Researcher: This site on the DUF4031 domain-containing protein mixes charged side chains with prolines and other nonpolar groups, so a binder has to cover greasy surface without stranding charges away from water. The binder here is an antibody Fv.

The target sequence is: MTVYIDPPAWPGHGRMWSHLVSDASFDELHAFAARLGVPRRAFERDHYDIPEHRYADAVRAGAVEVGSREVVRLLRAAGLRRRKGRAQRRSS

The starting design is: VH: QVQLVQSGAEVKKPGSSVKVSCKASGYTSINARVSWVRQAPGQGLEYLGIIYLFSDYTNYNEKFKGRVTITADKSTSTAYMELSSLRSEDTAVYYCARQPFYSRNSERGKEVWGQGTMVTVSS VL: DVVMTQSPLSLPVTLGQPASISCRSSQSLQYDDGVNGLYWFQQRPGQSPRRLIYEGSKRDSGVPDRFSGSGSGTDFTLKISRVEAEDVGVYYCMQSLDLPYTFGQGTKLEIK

Computed backbone of the complex, before any changes:
């Protein structure tokens, strides 16, 4: 299981942001963010929004750097995992 | 050991434009941003704007009212700053500065500055 | 824009003595995670600026231990514990919280 980060390419609120996303596990993602000191409120359904000044810390902690196409694919896959988990809890 | 080499000094007339280049040499990557800063003679530093190389996202100091344009050519590792409608108060040394992001696949986050380009605006 | 105010603007110092430069911002430079978006730069005579301190207190690599940054929120200080001849130049604070970034007016350090 691996946590990934893209370069800070996303403007918002006068700052630049990255996405932090896991390829398999939201629990792994939350544990990783906690070790960074990134607050849970930065979590957006299936990823964390990471401000530019935290990018180096995330990579140092073991996040794997990816480009724009790969982060979109990882985010789409994380969204599918979230929806499947919700559907299974409702149907059972 | 990244170095930034800027284009040579320029003398311009009011109302014209200047385009300053900033070429990175040595090991470089697009996981970086380039800022432009100027310094009028005997004065302090003034921020002009920034470009994020991998995305081409730019942000400009509104003081210049759209007179500044920052671009990059990644194939030549060169950033450019163009200032239009020049005035005498634009006489300054113009600096570029490059800040890479920390990465296992890129240089560490050492900030590097160019040598400066003197632009003189006079009639 | 965030206004950055330095004091003093001129700082004559005797070799081997400490120096202290103050920087005050018009608004808090603290991110939500407690990190401060403040840099200190040195510009020696005839040279390009050089970053000394980032995040208010962290030294860049190769910056001597005699340089230290402190403060939080709106009030920041750069200290040189023992001034050396090579420290002559102008020192700038810069906020890096919100674009566009803004500098203080500069503090000229001279040996008296």
């Amino acid at each position: 299981m691996t946590v990934y980060i893209d370069p800070p390419a996303w403007p918002g609120h006068g700052r630049m942001w990255s996405h932090l996303v896991s390829d398999a596990s939201f629990d792994e993602l939350h544990a990783f963010a906690a070790r960074l000191g990134v607050p849970r409120r930065a979590f957006e359904r299936d990823h964390y929004d990471i401000p530019e000044h935290r990018y180096a810390d995330a990579v140092r902690a073991g996040a794997v750097e990816v480009g724009s196409r790969e982060v979109v694919r990882l985010l789409r896959a994380a969204g599918l995992r979230r929806r499947k988990g919700r559907a299974q809890r409702r149907s059972s | 050991q990244v170095q930034l080499v800027q284009s040579g000094a320029e003398v311009k007339k009011p109302g014209s434009s200047v385009k300053v280049s900033c070429k990175a040499s040595g090991y470089t990557s697009i996981n970086a941003r380039v800022s432009w800063v100027r310094q009028a003679p005997g004065q302090g530093l003034e921020y002009l704007g920034i470009i994020y190389l991998f995305s081409d996202y730019t942000n400009y100091n509104e003081k210049f009212k759209g007179r500044v344009t920052i671009t990059a050519d990644k194939s030549t590792s060169t950033a450019y700053m163009e200032l239009s409608s020049l005035r005498s108060e634009d006489t300054a040394v113009y600096y570029c500065a490059r800040q890479p992001f920390y990465s296992r696949n890129s240089e560490r986050g050492k900030e590097v500055w160019g040598q400066g380009t003197m632009v003189t605006v006079s009639s | 824009d965030v206004v950055m105010t330095q004091s003093p603007l001129s700082l004559p110092v005797t070799l081997g003595q400490p120096a202290s430069i103050s920087c005050r911002s018009s608004q808090s430079l603290q991110y939500d995670d407690g990190v401060n978006g403040l840099y200190w730069f040195q510009q020696r005579p005839g040279q390009s600026p050089r970053r000394l301190i980032y995040e208010g207190s962290k030294r860049d690599s190769g910056v001597p231990d005699r340089f230290s940054g402190s403060g939080s929120g709106t009030d920041f200080t750069l200290k040189i514990s023992r001034v050396e001849a090579e420290d002559v130049g102008v020192y700038y604070c810069m906020q890096s919280l919100d674009l566009p970034y803004t500098f203080g007016q500069g503090t000229k350090l001279e040996i008296k």

Modeller: All structures and binding effects here are computed predictions, not laboratory measurements. H: and L: mark the antibody's heavy and light chains, and unprefixed residues belong to the target. Numbering runs sequentially along each chain, and the baseline is the best design so far.

Researcher: What does H:S103H do in CDR-H3?

Modeller: H:Ser103 hydrogen-bonds to Glu65 in a target loop. With histidine, the modelled interaction gets stronger, and this mutant becomes the baseline. H:His103 has no lasting target contact, but H:Phe54 trades Pro8 for Gly67 and Ser68, and H:Phe101 picks up Pro7. The benefit may come indirectly, from a shift in how the loops sit.

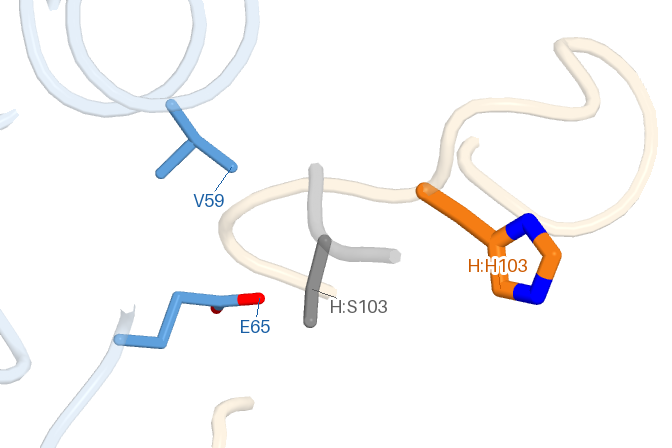
H:S103H is shown near Val59 and Glu65, with the old side chain gray, the new one orange and target residues blue. The close-ups each come from a single predicted structure, whose polar contacts are dashed; the description keeps to bonds found in a majority of the models.

Researcher: And H:Y52V, in CDR-H2?

Modeller: H:Tyr52 lies against Met16 and Glu52 and hydrogen-bonds to that glutamate. The mutant is far less likely to bind, by the model, so tyrosine stays. No reliable placement of the antibody emerges. Valine is presumably too short to fill the space, and its side chain cannot hydrogen-bond.

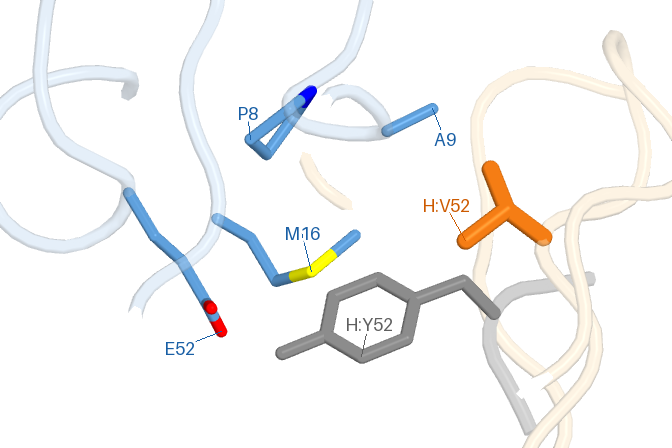
H:Y52V is shown with Pro8, Ala9, Met16 and Glu52.

Researcher: How does H:Y102L fare?

Modeller: H:Tyr102, in CDR-H3, covers the helical residues Tyr55, Ala56, Val59 and Arg60. Leucine is disfavored by the calculation and is dropped. It keeps the other partners but misses Arg60, while H:Phe101 loses Pro7. The longer, flatter tyrosine probably spans this helix better.

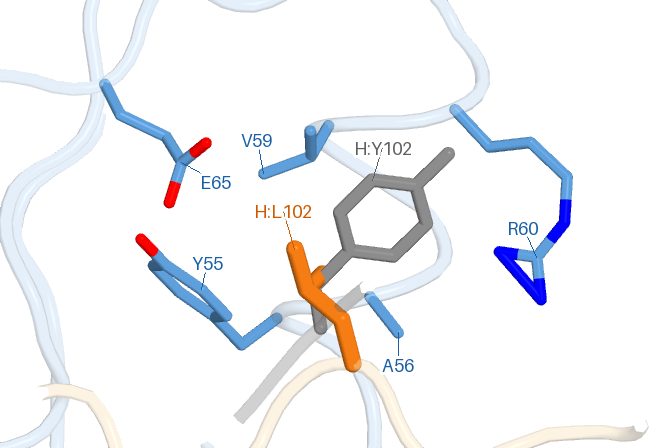
H:Y102L appears beside Tyr55, Ala56, Val59, Arg60 and Glu65.

Researcher: What about L:Y31N together with L:V35Q?

Modeller: Both sit in CDR-L1, where L:Tyr31 rests against Arg15 and His53, and L:Val35 also meets His53. The modelled interaction gets much weaker, and the baseline stands. There is no trustworthy bound arrangement to inspect. Polar amides may replace the ring and the nonpolar branch poorly, but this pair cannot apportion the blame.

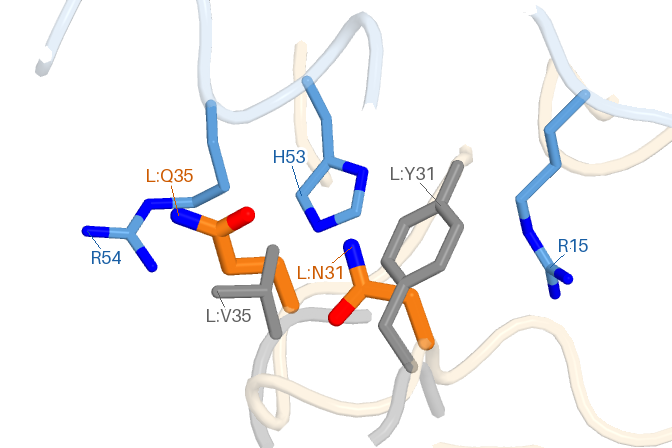
L:Y31N and L:V35Q are drawn with Arg15, His53 and Arg54.

Researcher: And L:V35I alone?

Modeller: The valine's partner is His53. With isoleucine, predicted binding is essentially unchanged, so valine remains. Isoleucine touches the same histidine, while L:Leu99 loses contact with Met16. The extra carbon seems to fit without adding anything useful.

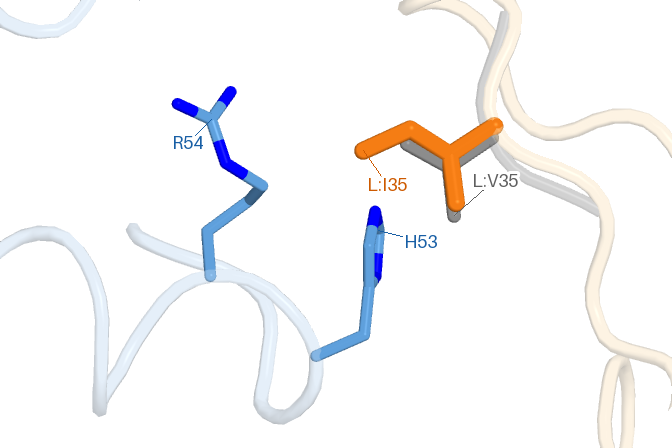
L:V35I is shown near His53 and Arg54.

Researcher: What happens with H:Y52W plus L:V35Y?

Modeller: H:Tyr52 contacts Met16 and Glu52, and L:Val35 contacts His53. The calculation strongly disfavors the pair, and neither is kept. Both new rings retain those partners, including the hydrogen bond to Glu52, but H:Phe101 loses Pro7 and L:Leu99 loses Met16. Added bulk may push neighboring loops out of position, though either swap could be responsible.

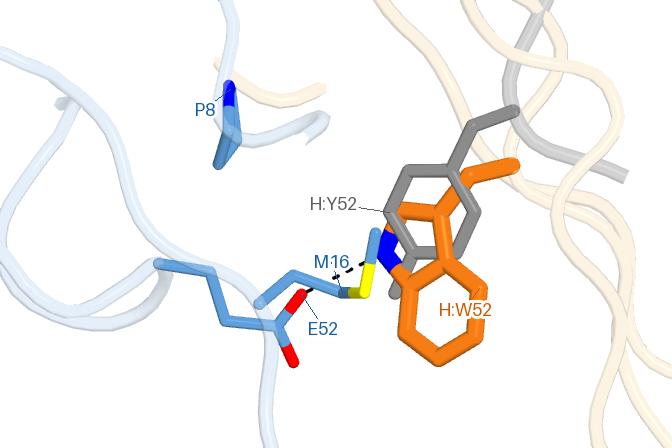
H:Y52W is drawn with Pro8, Met16 and Glu52.

Researcher: What does H:R33K do in CDR-H1?

Modeller: H:Arg33 leans on Glu52 and forms a salt bridge with it. By the model, the lysine mutant is more likely to bind, and it becomes the baseline. The salt bridge persists, H:Asn31 gains Pro7 and H:Ser55 gains Ala9, although H:Phe101 lets go of Pro7. Lysine's smaller charged tip may let nearby residues settle closer.

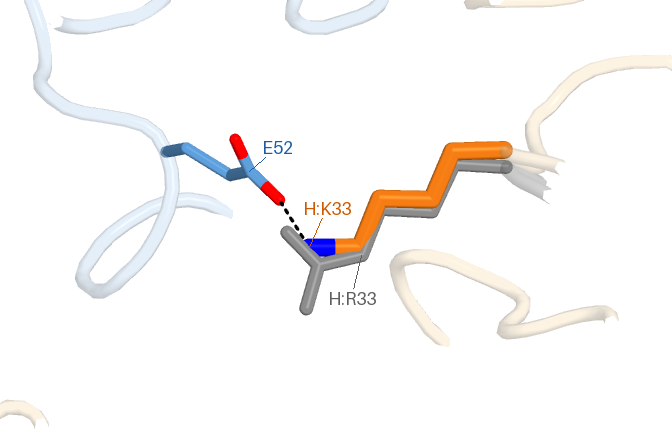
H:R33K appears beside Glu52.

Researcher: And lysine at another position, H:Y52K?

Modeller: This removes the ring lying against Met16 and Glu52, along with its hydrogen bond. The modelled interaction becomes far weaker, so the swap is discarded. The prediction settles on no dependable complex. A positive charge near Glu52 apparently cannot substitute for tyrosine's shape and packing.

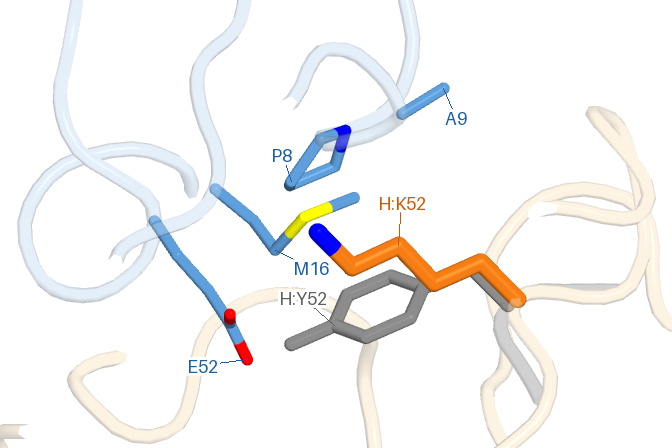
H:Y52K is overlaid on the earlier design's pose, with Pro8, Ala9, Met16 and Glu52.

Researcher: How about L:D33S, in CDR-L1?

Modeller: L:Asp33 hydrogen-bonds to His53 and makes a salt bridge with Arg54. Serine is heavily disfavored by the calculation, and aspartate stays. Serine preserves the hydrogen bond and touches Arg54, but cannot balance its charge, and H:Ser55 also loses Ala9. The missing charge pair is the likeliest cause.

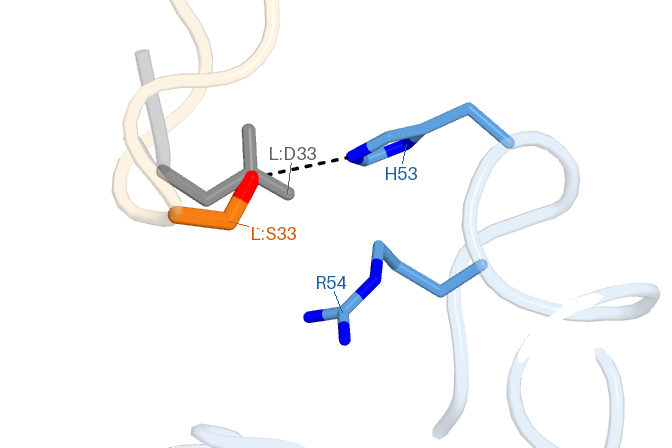
L:D33S is shown with His53 and Arg54.

Researcher: What comes of L:Y101K?

Modeller: L:Tyr101, in CDR-L3, only grazes Glu52. The mutant is less likely to bind, by the model, and is set aside. Lysine finds no stable target partner. Meanwhile L:Leu97 and L:Asp98 lose Arg15, and the backbone hydrogen bond between L:Leu99 and Gly14 disappears. This suggests that the tyrosine helps hold its loop in shape.

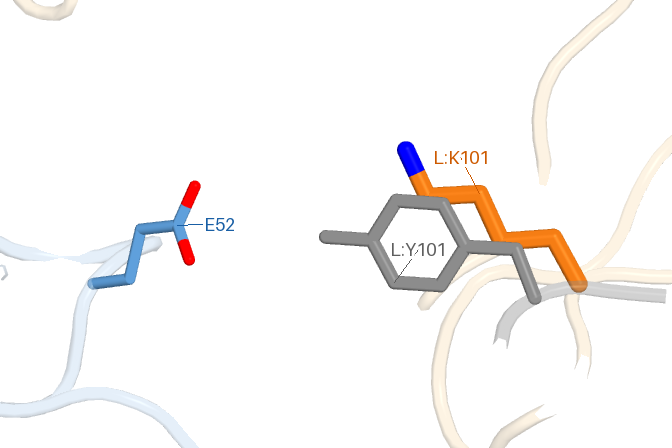
L:Y101K is drawn near Glu52.

Researcher: And L:E55S, in CDR-L2?

Modeller: L:Glu55 just brushes His53. The calculation is about indifferent to the swap, so the baseline holds. Serine makes no persistent target contact, and the other contacts stay as they are. This glutamate seems to contribute little.

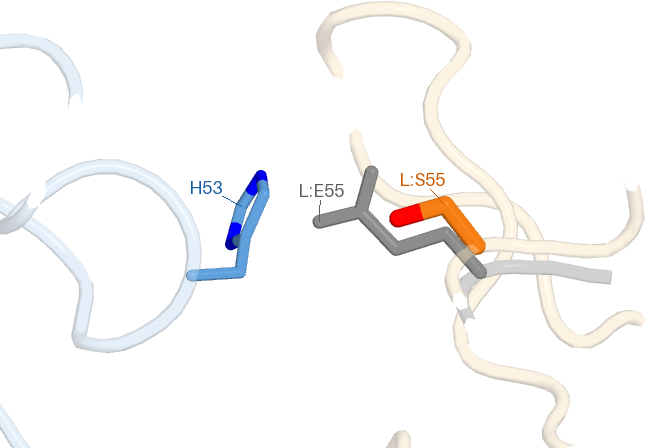
L:E55S appears near His53.

Researcher: What does H:F54R do?

Modeller: H:Phe54, in CDR-H2, sits against Pro7, Gly67 and Ser68. The modelled interaction stays about as strong, and phenylalanine is retained. Arginine keeps only Pro7, which H:Phe101 also regains. Either that compensates, or the contacts with Gly67 and Ser68 matter little.

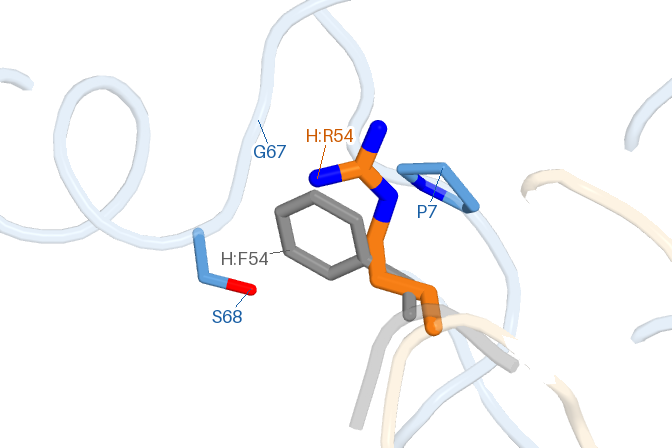
H:F54R is shown with Pro7, Gly67 and Ser68.

Researcher: What about L:Y31N by itself?

Modeller: The tyrosine lies against both Arg15 and His53. By the model, this mutant is much less likely to bind, and it is not adopted. Asparagine reaches only His53. In CDR-L3, L:Leu97 and L:Asp98 lose Arg15, and L:Leu99 loses its backbone bond to Gly14. The ring may steady the target loop against CDR-L3, and its removal could be enough to explain the earlier result with L:V35Q.

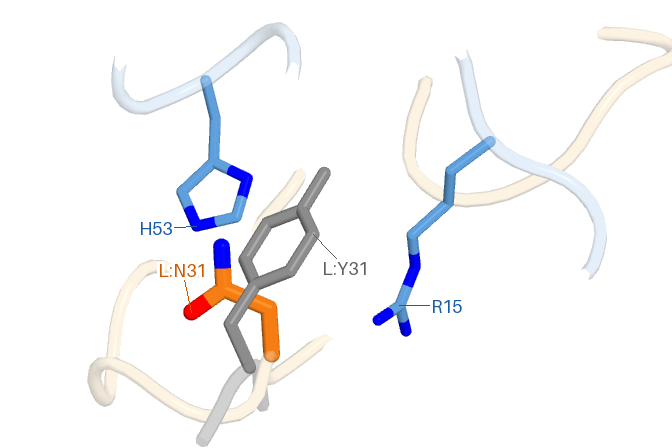
L:Y31N is drawn beside Arg15 and His53.

Researcher: How do L:L97Y and L:D98Q fare together?

Modeller: Both original CDR-L3 residues engage Arg15, leucine through packing and aspartate through a salt bridge. The pair is favored by the calculation and joins the baseline. L:Tyr97 only skims Gly14 and Arg15, while L:Gln98 rests against Gly14, and the salt bridge is gone. These contacts do not readily explain the gain, and neither swap can be credited alone.

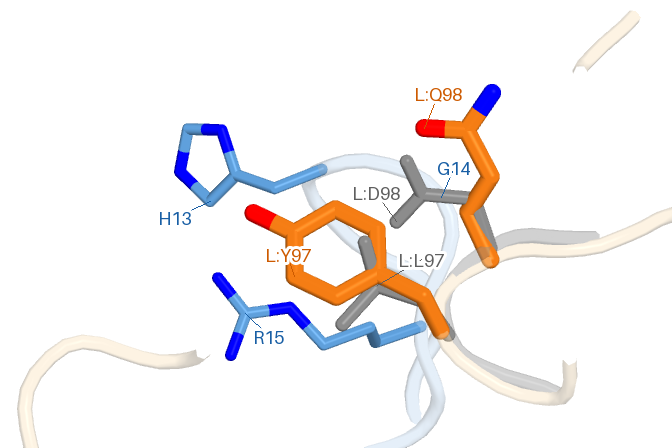
L:L97Y and L:D98Q appear with His13, Gly14 and Arg15.

Researcher: And L:Q98S from there?

Modeller: L:Gln98 touches Gly14. Predicted binding hardly moves, so glutamine is carried forward. Serine meets the same glycine, suggesting that this contact does not need a long side chain.

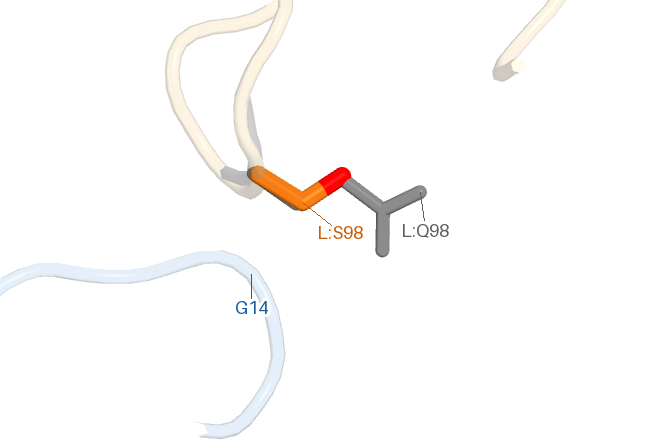
L:Q98S is shown beside Gly14.

Researcher: What happens with H:Y57F, in CDR-H2?

Modeller: H:Tyr57 covers Pro11 and Met16 on the target's strands. The mutant is about equally likely to bind, by the model, and the baseline is unchanged. Phenylalanine keeps both partners, so the ring probably does the work with little help from the hydroxyl.

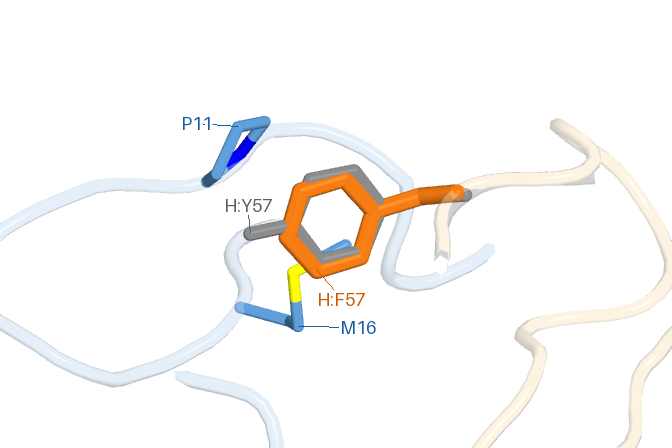
H:Y57F is drawn with Pro11 and Met16.

Researcher: What about H:R108Y with L:Y31F?

Modeller: H:Arg108, in CDR-H3, has no regular target partner, while L:Tyr31 contacts Arg15 and His53. The modelled interaction is roughly level, and neither swap is kept. H:Tyr108 also finds no partner, and L:Phe31 preserves the tyrosine's packing. L:Tyr97 gains packing and a backbone hydrogen bond with Arg15, while L:Asp32 loses its salt bridge to Arg41. A ring without a hydroxyl may suffice at L:31, although the swaps could offset each other.

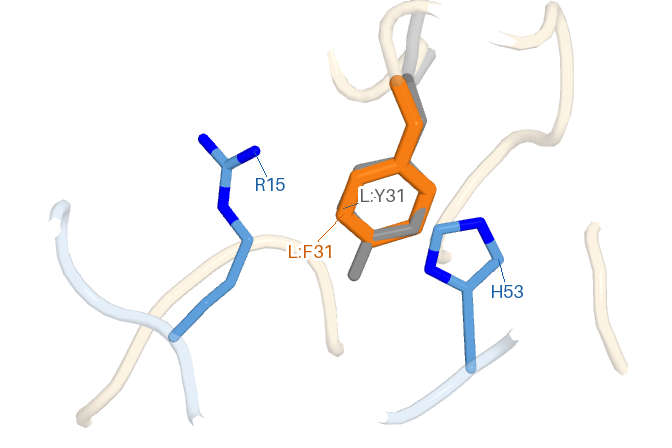
L:Y31F appears with Arg15 and His53.

Researcher: Which design is best overall?

Modeller: It is the one carrying H:S103H, H:R33K, L:L97Y and L:D98Q, which by the model is far more likely to bind than the starting design.

Its sequence is: VH: QVQLVQSGAEVKKPGSSVKVSCKASGYTSINAKVSWVRQAPGQGLEYLGIIYLFSDYTNYNEKFKGRVTITADKSTSTAYMELSSLRSEDTAVYYCARQPFYHRNSERGKEVWGQGTMVTVSS VL: DVVMTQSPLSLPVTLGQPASISCRSSQSLQYDDGVNGLYWFQQRPGQSPRRLIYEGSKRDSGVPDRFSGSGSGTDFTLKISRVEAEDVGVYYCMQSYQLPYTFGQGTKLEIK

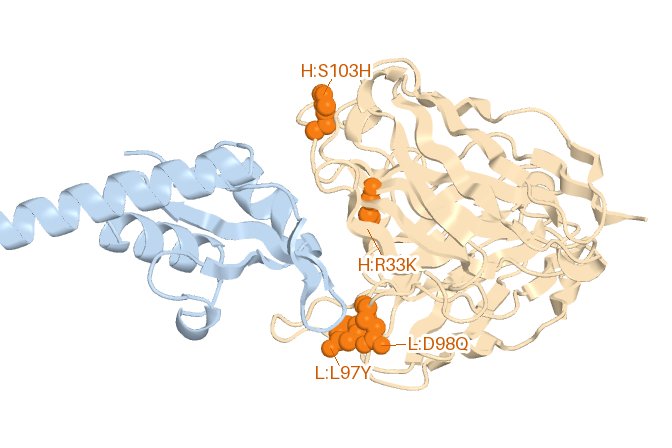
The whole complex is shown with the target pale blue, the binder pale orange and side chains that differ from the start as orange spheres.

Researcher: So what does this target want from a binder?

Modeller: The predictions favor aromatic packing alongside well-placed charges. The key rings are H:Tyr52 against Met16 and Glu52, H:Tyr102 along the helix from Tyr55 to Arg60, and L:Tyr31 against Arg15 and His53. H:Phe101 and H:Tyr57 add further packing, with phenylalanine serving equally at H:57. For charge, the predictions prefer aspartate at L:33 opposite Arg54, and lysine over arginine at H:33 opposite Glu52.

They also favor histidine at H:103, tyrosine at L:101 and the L:Tyr97 and L:Gln98 pair, even though these touch the target lightly or not at all. A salt bridge to Arg15 appears dispensable, whereas the backbone bond from L:Leu99 to Gly14 may be worth preserving. H:54, L:55 and L:98 each tolerate the single swap tried, and L:35 accepts valine or isoleucine.

The predictions argue against replacing the key rings or L:Tyr101 with nonaromatic side chains, removing the charge at L:33, or enlarging H:52 and L:35 together.